The starting design was a nanobody set against a DUF3168 domain-containing protein from Mycoplasmatota.

Target: MGTKERLTYVYGLLNQVLPGHVHYALYVTDNAEPPFIVYQELSKNPKIYADDSYLVKQVTIQITLVTKTKDTTIESSLEEVLQNAGIDFRMISEYSVIDTGIYRVYEIKMEEIKNEQ

Starting nanobody: QVQLVESGGGSVQAGGSLRLSCAASGQISSLAPMGWFRQAPGKEREGVAALIVDVGRRYYADSVKGRFTVSLDNAKNTVYLQMNSLKPEDTALYYCAAPSFSSSITFSEESFSYWGQGTQVTVSA

Backbone model:
């Protein structure tokens, strides 16, 4: 699965949680009102090697959920969608910014097999 | 261990423009808000603008809204402050800042633990 297909797939999953309120990081505007989700691909790292080449890369994607107040219903929906898709995830931070919302940051790991590129 | 270096300060006539840069280095696992602050002689340091890097959202003090723009270059790990329509009242030492990791962040000096050395902006009438 190449980058375009992967990002489209992840968009589709996140769009189940907040239909119409999912953005890739470069497209978030100053006027987006919570709740919304932002995602972006951070890295591709070789995981398994053979003869100085890789067989599997690990892809890291950051997902940030923004809510006006703490909303465990949306959080659970997001986590359930990821779990049902078999995607490894973890919450890496959660912070509030006064008068702007609560920012819950997840990191997900996906694998890219060399022959699928 | 975050290090911040400002650049781009200088002298300009009222109505002019300057662009400040803040290069960040060190280990950052999640980018919380990065902020721009300024301190005029004899005054307290005040917040000017902020960027919530994880989502690209920007905030401005009322005194600079419409004139200043903050932006990010992810590839260079650099935050910019574009300052247009400068006024003599904008004369100050400008700092970029990053918070220590915490669960609650305000855009006040108390939320920020990492500071650059500052870059001087002087606006003449």
């Amino acid at each position: 699965m190449g980058t375009k297909e992967r990002l489209t797939y992840v968009y589709g999953l996140l769009n189940q949680v907040l239909p119409g309120h999912v953005h890739y990081a470069l497209y978030v505007t100053d006027n987006a009102e919570p709740p919304f989700i932002v995602y972006q691909e951070l890295s591709k790292n070789p995981k398994i090697y053979a003869d100085d080449s890789y067989l599997v890369k690990q892809v890291t994607i950051q997902i940030t959920l923004v809510t006006k107040t703490k909303d465990t219903t949306i959080e659970s929906s997001l986590e359930e969608v990821l779990q049902n898709a078999g995607i490894d995830f973890r919450m890496i931070s959660e912070y509030s910014v006064i008068d702007t919302g609560i920012y819950r940051v997840y990191e997900i790991k996906m694998e890219e097999i060399k022959n699928e590129q | 261990q975050v290090q911040l270096v400002e650049s781009g300060g200088g002298s300009v006539q009222a109505g002019g423009s300057l662009r400040l840069s803040c290069a960040a280095s060190g280990q950052i696992s999640s980018l919380a808000p990065m902020g721009w602050f300024r301190q005029a002689p004899g005054k307290e340091r005040e917040g000017v603008a902020a960027l919530i890097v994880d989502v690209g959202r920007r905030y401005y003090a009322d005194s600079v809204k419409g004139r200043f723009t903050v932006s990010l270059d992810n590839a260079k790990n650099t935050v910019y402050l574009q300052m247009n329509s400068l006024k003599p009242e904008d004369t100050a030492l400008y700092y970029c800042a990053a918070p220590s990791f915490s669960s609650s962040i305000t855009f006040s000096e108390e939320s920020f633990s990492y500071w650059g050395q500052g870059t001087q902006v002087t606006v003449s009438a």

Numbering runs sequentially along each chain, not by an antibody scheme. All structures and outcomes here were computed, and no affinity was measured.

The nanobody sat across the target's strands and an adjoining loop. In CDR2, Ile52 and Val55 lay against a largely hydrophobic patch around target Tyr103, while Arg57 and Arg58 reached the loop, the latter forming a salt bridge with target Asp30. CDR3 ran alongside target residues 95 to 98, with binder Ser103 and Ile105 making backbone hydrogen bonds.

## Mutant 1: Pro33Ile

Pro33, in the binder's CDR1, only grazed target Tyr95 and Val97. With isoleucine there, the modelled interaction got stronger, and this became the working design. Ile33 merely brushed target Val97, so the contacts did not explain the gain.

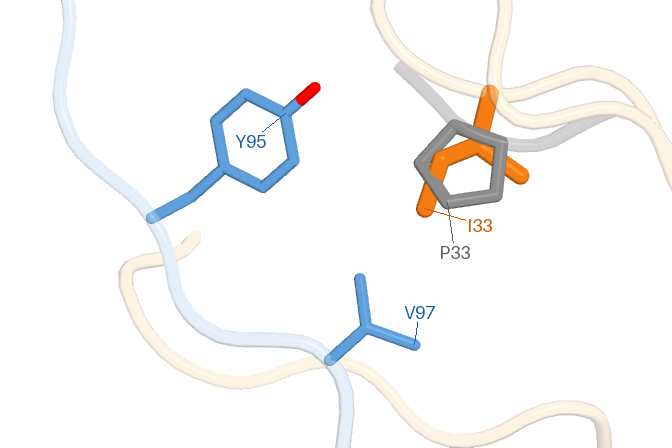
Pro33Ile near target Tyr95 and Val97, with the old side chain gray, the new one orange and target residues blue. The close-ups each come from a single predicted structure, whose polar contacts are dashed; the text follows the consensus of the predictions, so the two can differ.

## Mutant 2: Asp54Ala/Gly56Asn

In CDR2, Asp54 had hydrogen-bonded to target Gln62, Tyr95 and Thr64 and rested on target Val105. Gly56 had only skimmed the target loop. The mutant was predicted to bind better, and both substitutions were kept.

Ala54 sat against target Thr64. Asn56 hydrogen-bonded to the backbone of target Ala25 and Leu26, touched Val28 and paired backbones with Thr29. Binder Arg58 also gained target Val28. Removing a charge that is costly to bury may have helped, as may engaging the loop, but the two effects were not separated.

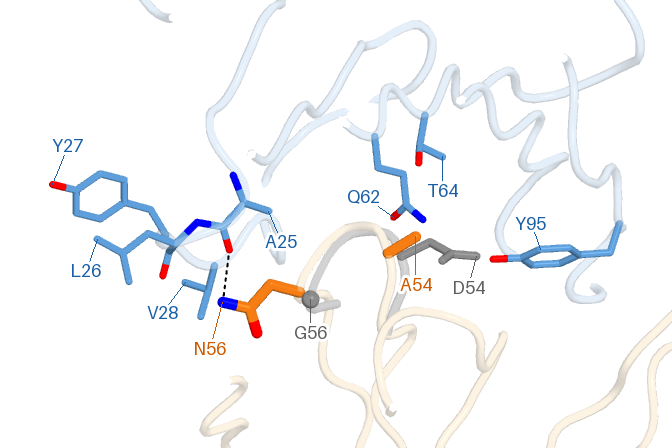
Asp54Ala/Gly56Asn with target Ala25 to Val28, Gln62, Thr64 and Tyr95.

## Mutant 3: Asn56Trp/Thr106Ala

Asn56 had held the target loop through hydrogen bonds, and Thr106 in CDR3 had leaned on target Ile98. The change was computed to be unfavorable and was dropped. Ala106 still reached target Ile98, but Trp56 lay on target Leu26 without those bonds, and binder Phe107 lost target Val97 and Thr100. The indole may have been too bulky, though the loss of threonine could also have mattered.

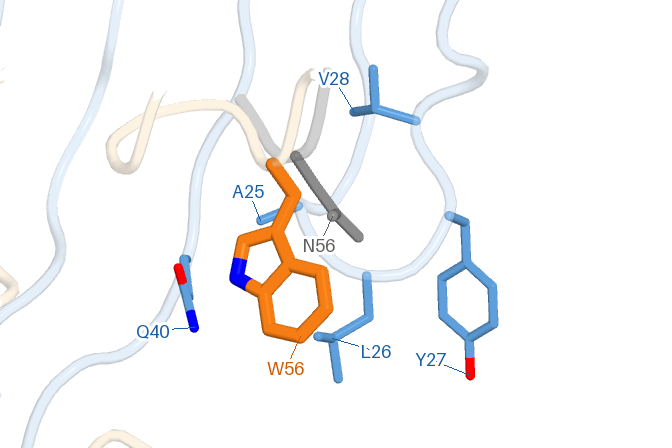
Asn56Trp with target Ala25 to Val28 and Gln40.

## Mutant 4: Val55Gly/Arg57Ala

Val55 had nestled among target Phe36, Val38, Thr64 and Tyr103, while Arg57 had hydrogen-bonded to the backbone of target Thr29, Asp30 and Ala32. Predicted binding was far worse, and no reliable pose emerged. Stripping the valine from its hydrophobic seat was a plausible cause, but the arginine went at the same time.

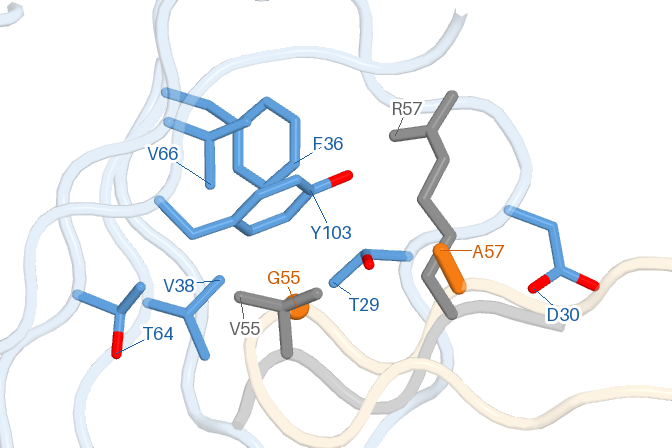
Val55Gly/Arg57Ala laid onto the working design's pose, with target Thr29, Asp30, Phe36, Val38 and Tyr103.

## Mutant 5: Ala32Val/Val55Thr

Ala32 in CDR1 had touched target Tyr95, and Val55 had filled the patch by target Phe36. The modelled interaction became much weaker, and the nanobody could not be placed with confidence. Threonine has nearly valine's shape, so its hydroxyl may have suited the patch poorly. Alternatively, Val32 may have crowded the target tyrosine.

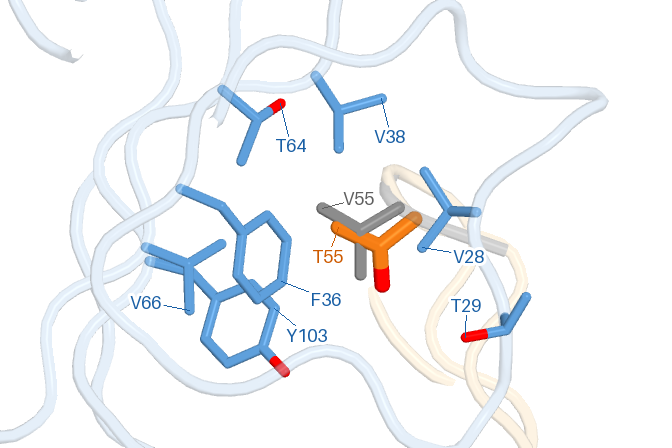
Val55Thr with target Phe36, Val38, Thr64 and Tyr103.

## Mutant 6: Arg57Asn/Arg58His

Both CDR2 arginines had gripped the target loop, Arg57 bonding to its backbone and Arg58 contacting target Val28 and Asp30. Replacing them was computed to be strongly unfavorable and left no trustworthy pose. Both new side chains are shorter and largely uncharged, so loss of the salt bridge to target Asp30 may have contributed.

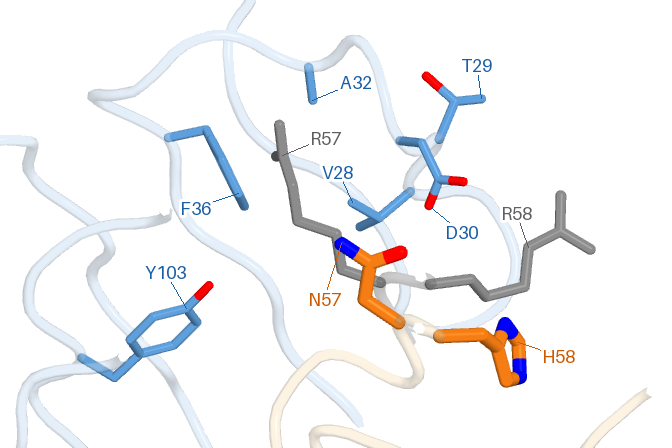
Arg57Asn/Arg58His with target Val28, Thr29, Asp30 and Ala32.

## Mutant 7: Ala54Tyr/Arg57Gly

Ala54 had sat against target Thr64, and Arg57 had lain along target Asp30 while bonding to the loop backbone. This mutant was predicted to bind far worse, with no dependable pose to inspect. Tyrosine may not have fitted the alanine's space, and glycine may have loosened CDR2.

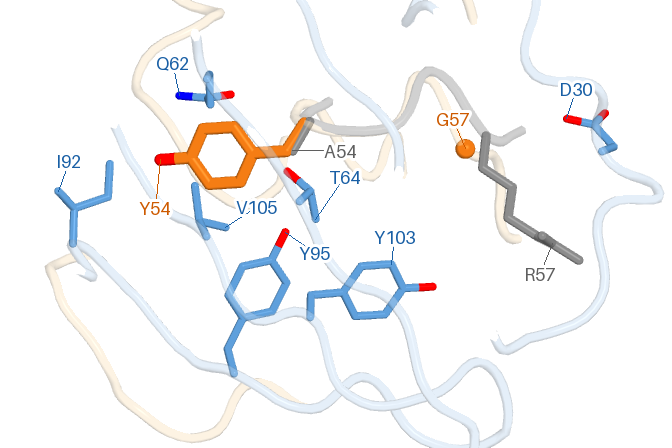
Ala54Tyr/Arg57Gly with target Asp30, Gln62, Thr64, Tyr95 and Val105.

## Mutant 8: Val55His/Asn56Tyr

Val55 had occupied the target's hydrophobic patch, with Asn56 bonded to the loop beside it. The modelled interaction weakened sharply.

His55 stayed on the patch and hydrogen-bonded to target Tyr103, while Tyr56 touched target Ala25 and Leu26 and bonded to Gln40. However, the old loop bonds from both positions disappeared, and binder Ile52 lost target Val97. The larger rings probably shifted CDR2 at a cost their new bonds could not repay.

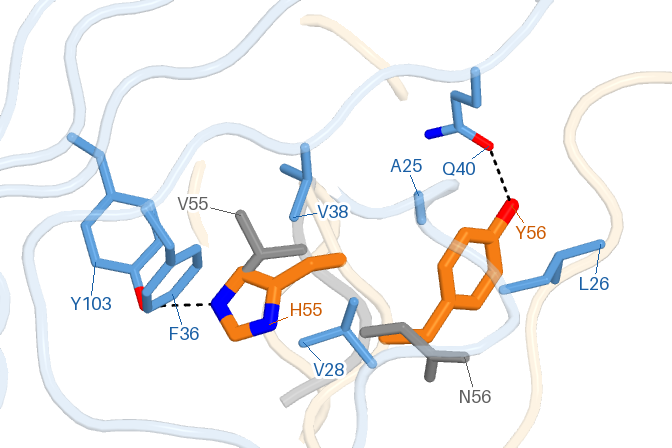
Val55His/Asn56Tyr with target Ala25, Leu26, Phe36, Gln40 and Tyr103.

## Mutant 9: Ile52Leu/Phe101Tyr

Ile52 had rested on target Val97 and Tyr103, whereas Phe101 in CDR3 had no consistent contact. The pair was computed to be highly unfavorable. Leu52 kept the same partners and Tyr101 found none, but binder residues 55 to 57 all lost their hydrogen bonds to target Thr29. Leucine's different branching may have nudged CDR2, although the tyrosine could not be ruled out.

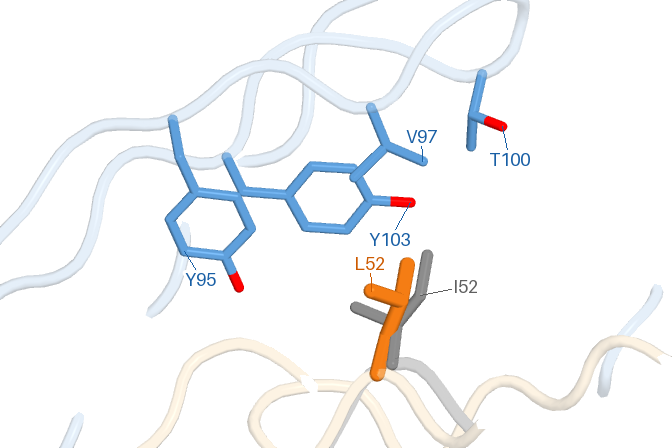
Ile52Leu with target Tyr95, Val97, Thr100 and Tyr103.

## Mutant 10: Asn56Gly/Arg57Phe

Asn56 and Arg57 had both hydrogen-bonded to the target loop's backbone. Predicted binding fell steeply, so mutant 2 remained the working design. Gly56 only grazed target Leu26 and Tyr27, Phe57 settled on target Phe36, and binder Val55 and Arg58 lost loop contacts too. An aromatic contact apparently could not make up for a looser hold on the loop.

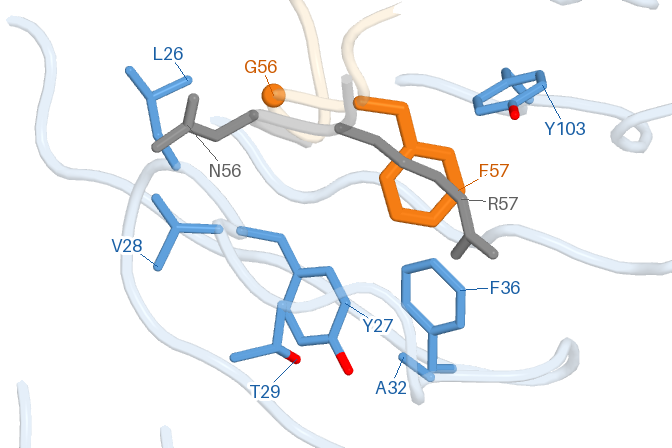
Asn56Gly/Arg57Phe with target Leu26 to Thr29, Ala32 and Phe36.

## Mutant 11: Pro99Val/Phe101Pro

Neither of these CDR3 residues had made steady contact with the target. The modelled interaction got stronger, and both substitutions entered the working design.

Pro101 lay against target Ser93 and Tyr95, while Val99 had no steady partner. Binder Ser103 regained a backbone hydrogen bond to target Ser96 and binder Ile105 added target Val97, although contacts with target Leu26 and Thr100 were lost from binder Asn56 and Phe107, respectively. Proline restricts the backbone, so relocating it may have shaped CDR3 to follow the target strand.

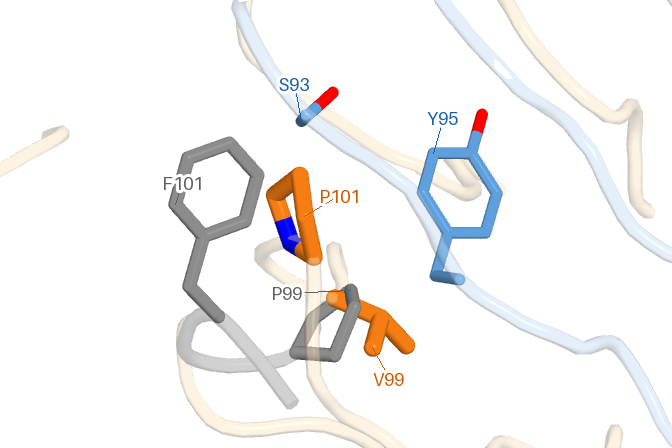
Pro99Val/Phe101Pro with target Ser93 and Tyr95.

## Mutant 12: Asn56Gly/Pro101Phe

Asn56 had contacted target Ala25, Val28 and Thr29, and Pro101 had met target Ser93 and Tyr95. With both starting residues restored, the nanobody was predicted to bind far worse. Phe101 kept the proline's partners, but Gly56 made no steady contact, binder Arg58 lost target Val28, and binder Ser29 lost target Leu42 and Gln62. This suggested a cost to emptying position 56, without excluding an effect on CDR3 shape.

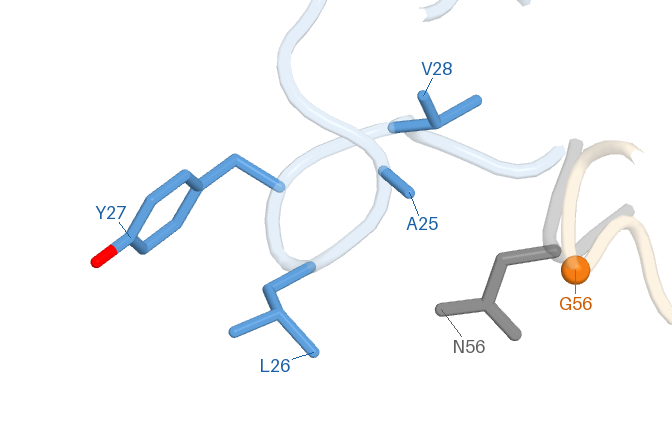
Asn56Gly with target Ala25, Leu26, Tyr27 and Val28.

## Mutant 13: Ser102Ala/Ser104Glu

In CDR3, Ser102 had lightly touched target Glu94 to Ser96, and Ser104 had brushed target Ser96 and Ile98. The modelled interaction was essentially unchanged, and the working design stood. Both new residues remained at the fringe, probably explaining why even an added charge was tolerated.

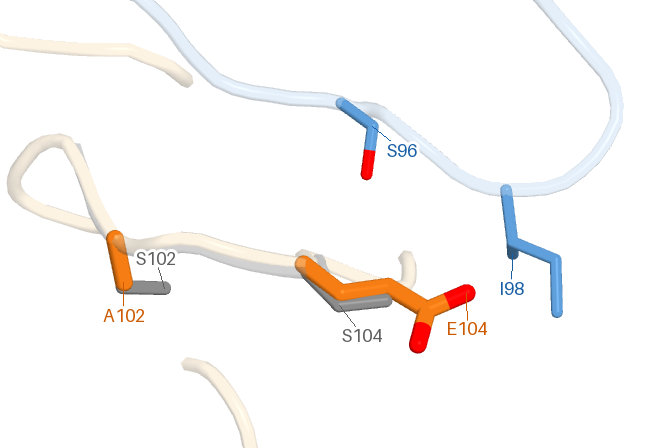
Ser102Ala/Ser104Glu with target Ser96 and Ile98.

## Mutant 14: Asn56Leu

Asn56 had hydrogen-bonded to target Ala25 and Thr29 and touched Val28. Leucine was predicted to bind about equally well and was not adopted. It rested on target Ala25 and Leu26 without those bonds, so packing could apparently stand in for them. Set beside the glycine and aromatic mutants, this suggested that moderate size mattered more than polarity here.

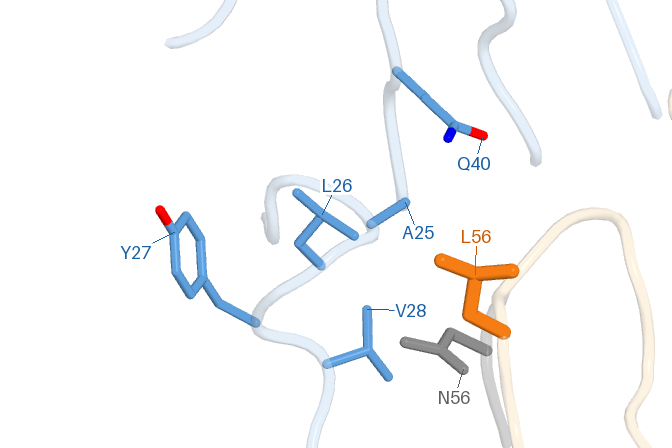
Asn56Leu with target Ala25 to Val28 and Gln40.

## Mutant 15: Phe107Tyr

Phe107 in CDR3 had leaned on target Val97. Adding a hydroxyl was computed to be unfavorable. Tyr107 kept the same partner, so the contacts offered no explanation, though the hydroxyl may have been poorly accommodated in nonpolar surroundings.

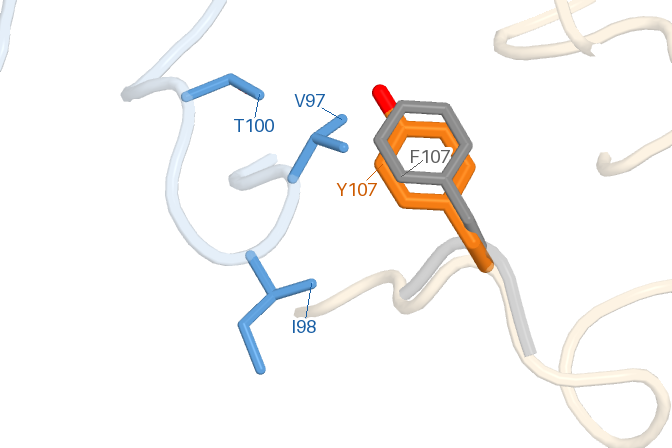
Phe107Tyr with target Val97, Ile98 and Thr100.

## Mutant 16: Ser103Arg/Phe107Leu

Ser103 had bonded through its backbone to target Ser96, and Phe107 had contacted target Val97. Predicted binding held roughly level, and neither substitution was kept. Arg103 paired backbones with target Ser96, a bond that needs no particular side chain. Leu107 only grazed target Val97, so the ring seemed dispensable, unless the two changes offset each other.

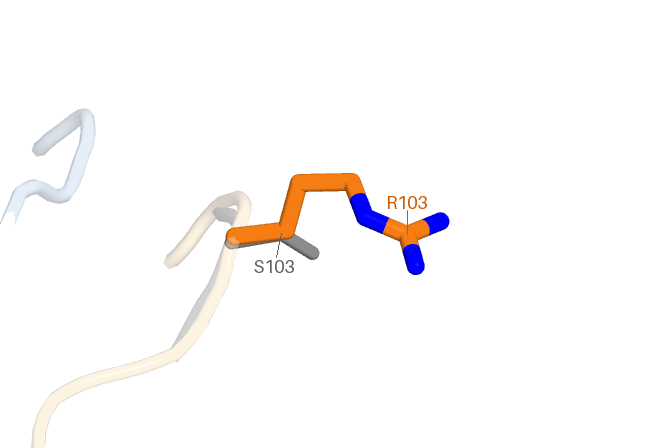
Ser103Arg, with no target residue near enough to be drawn.

## Mutant 17: Arg57Ser/Tyr59Arg

Arg57 had bonded to the backbone of target Asp30 and Ala32, and Tyr59 had rested on target Thr100. The pair was computed to be about neutral and was not carried forward. Ser57 only skimmed target Thr29 and Asp30, as Arg59 did target Thr100. Arg57 thus appeared replaceable, at least in this setting, and the earlier losses involving it may have owed more to the accompanying substitutions.

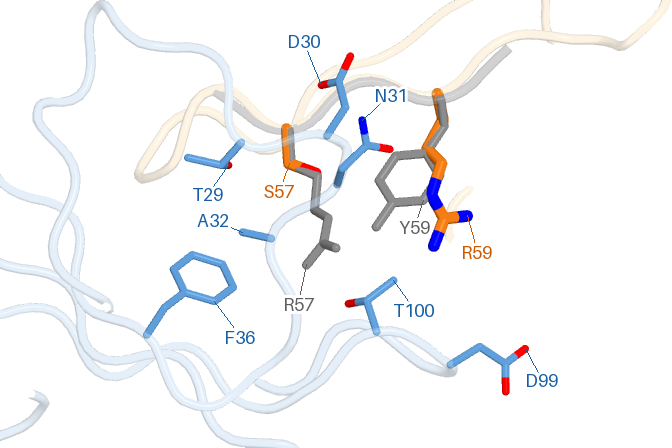
Arg57Ser/Tyr59Arg with target Thr29 to Ala32, Asp99 and Thr100.

## The final design

The best design was mutant 11, carrying Pro33Ile/Asp54Ala/Gly56Asn/Pro99Val/Phe101Pro. It was predicted to bind far better than the start, and its interface was modelled with confidence.

Final nanobody: QVQLVESGGGSVQAGGSLRLSCAASGQISSLAIMGWFRQAPGKEREGVAALIVAVNRRYYADSVKGRFTVSLDNAKNTVYLQMNSLKPEDTALYYCAAVSPSSSITFSEESFSYWGQGTQVTVSA

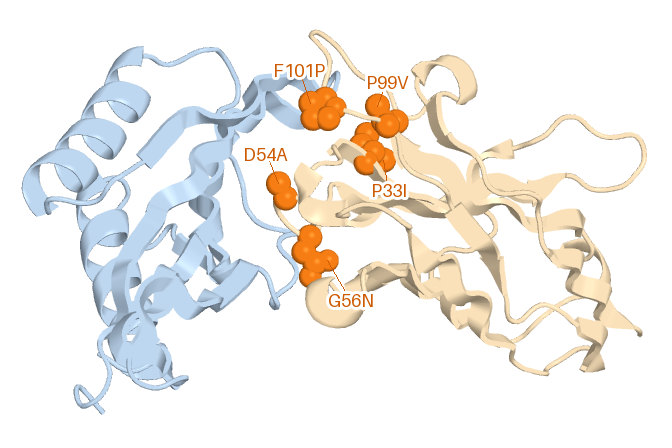
The final complex, with the target pale blue, the binder pale orange and side chains that differ from the start as orange spheres.

## What this target wants

In CDR2, the predictions favored compact hydrophobic residues on the target's strands: Ile52 on target Val97 and Tyr103, a small Ala54 on target Thr64, and Val55 among target Phe36, Val38 and Tyr103. Toward the target loop, they favored a medium side chain at binder position 56, asparagine or leucine, and Arg58 paired with target Asp30.

In CDR3, they favored Val99 and Pro101 together, backbone bonds from Ser103 and Ile105 along target Ser96 to Ile98, and a nonpolar residue at 107. In CDR1, isoleucine was preferred to proline at 33. Binder positions 57, 59 and 102 to 104 each accepted a change within a pair.

The predictions argued against tyrosine at binder position 107. They also disfavored glycine or polar residues at 55, tyrosine at 54, glycine or large rings at 56, leucine at 52 and histidine at 58, though those warnings rested on paired substitutions.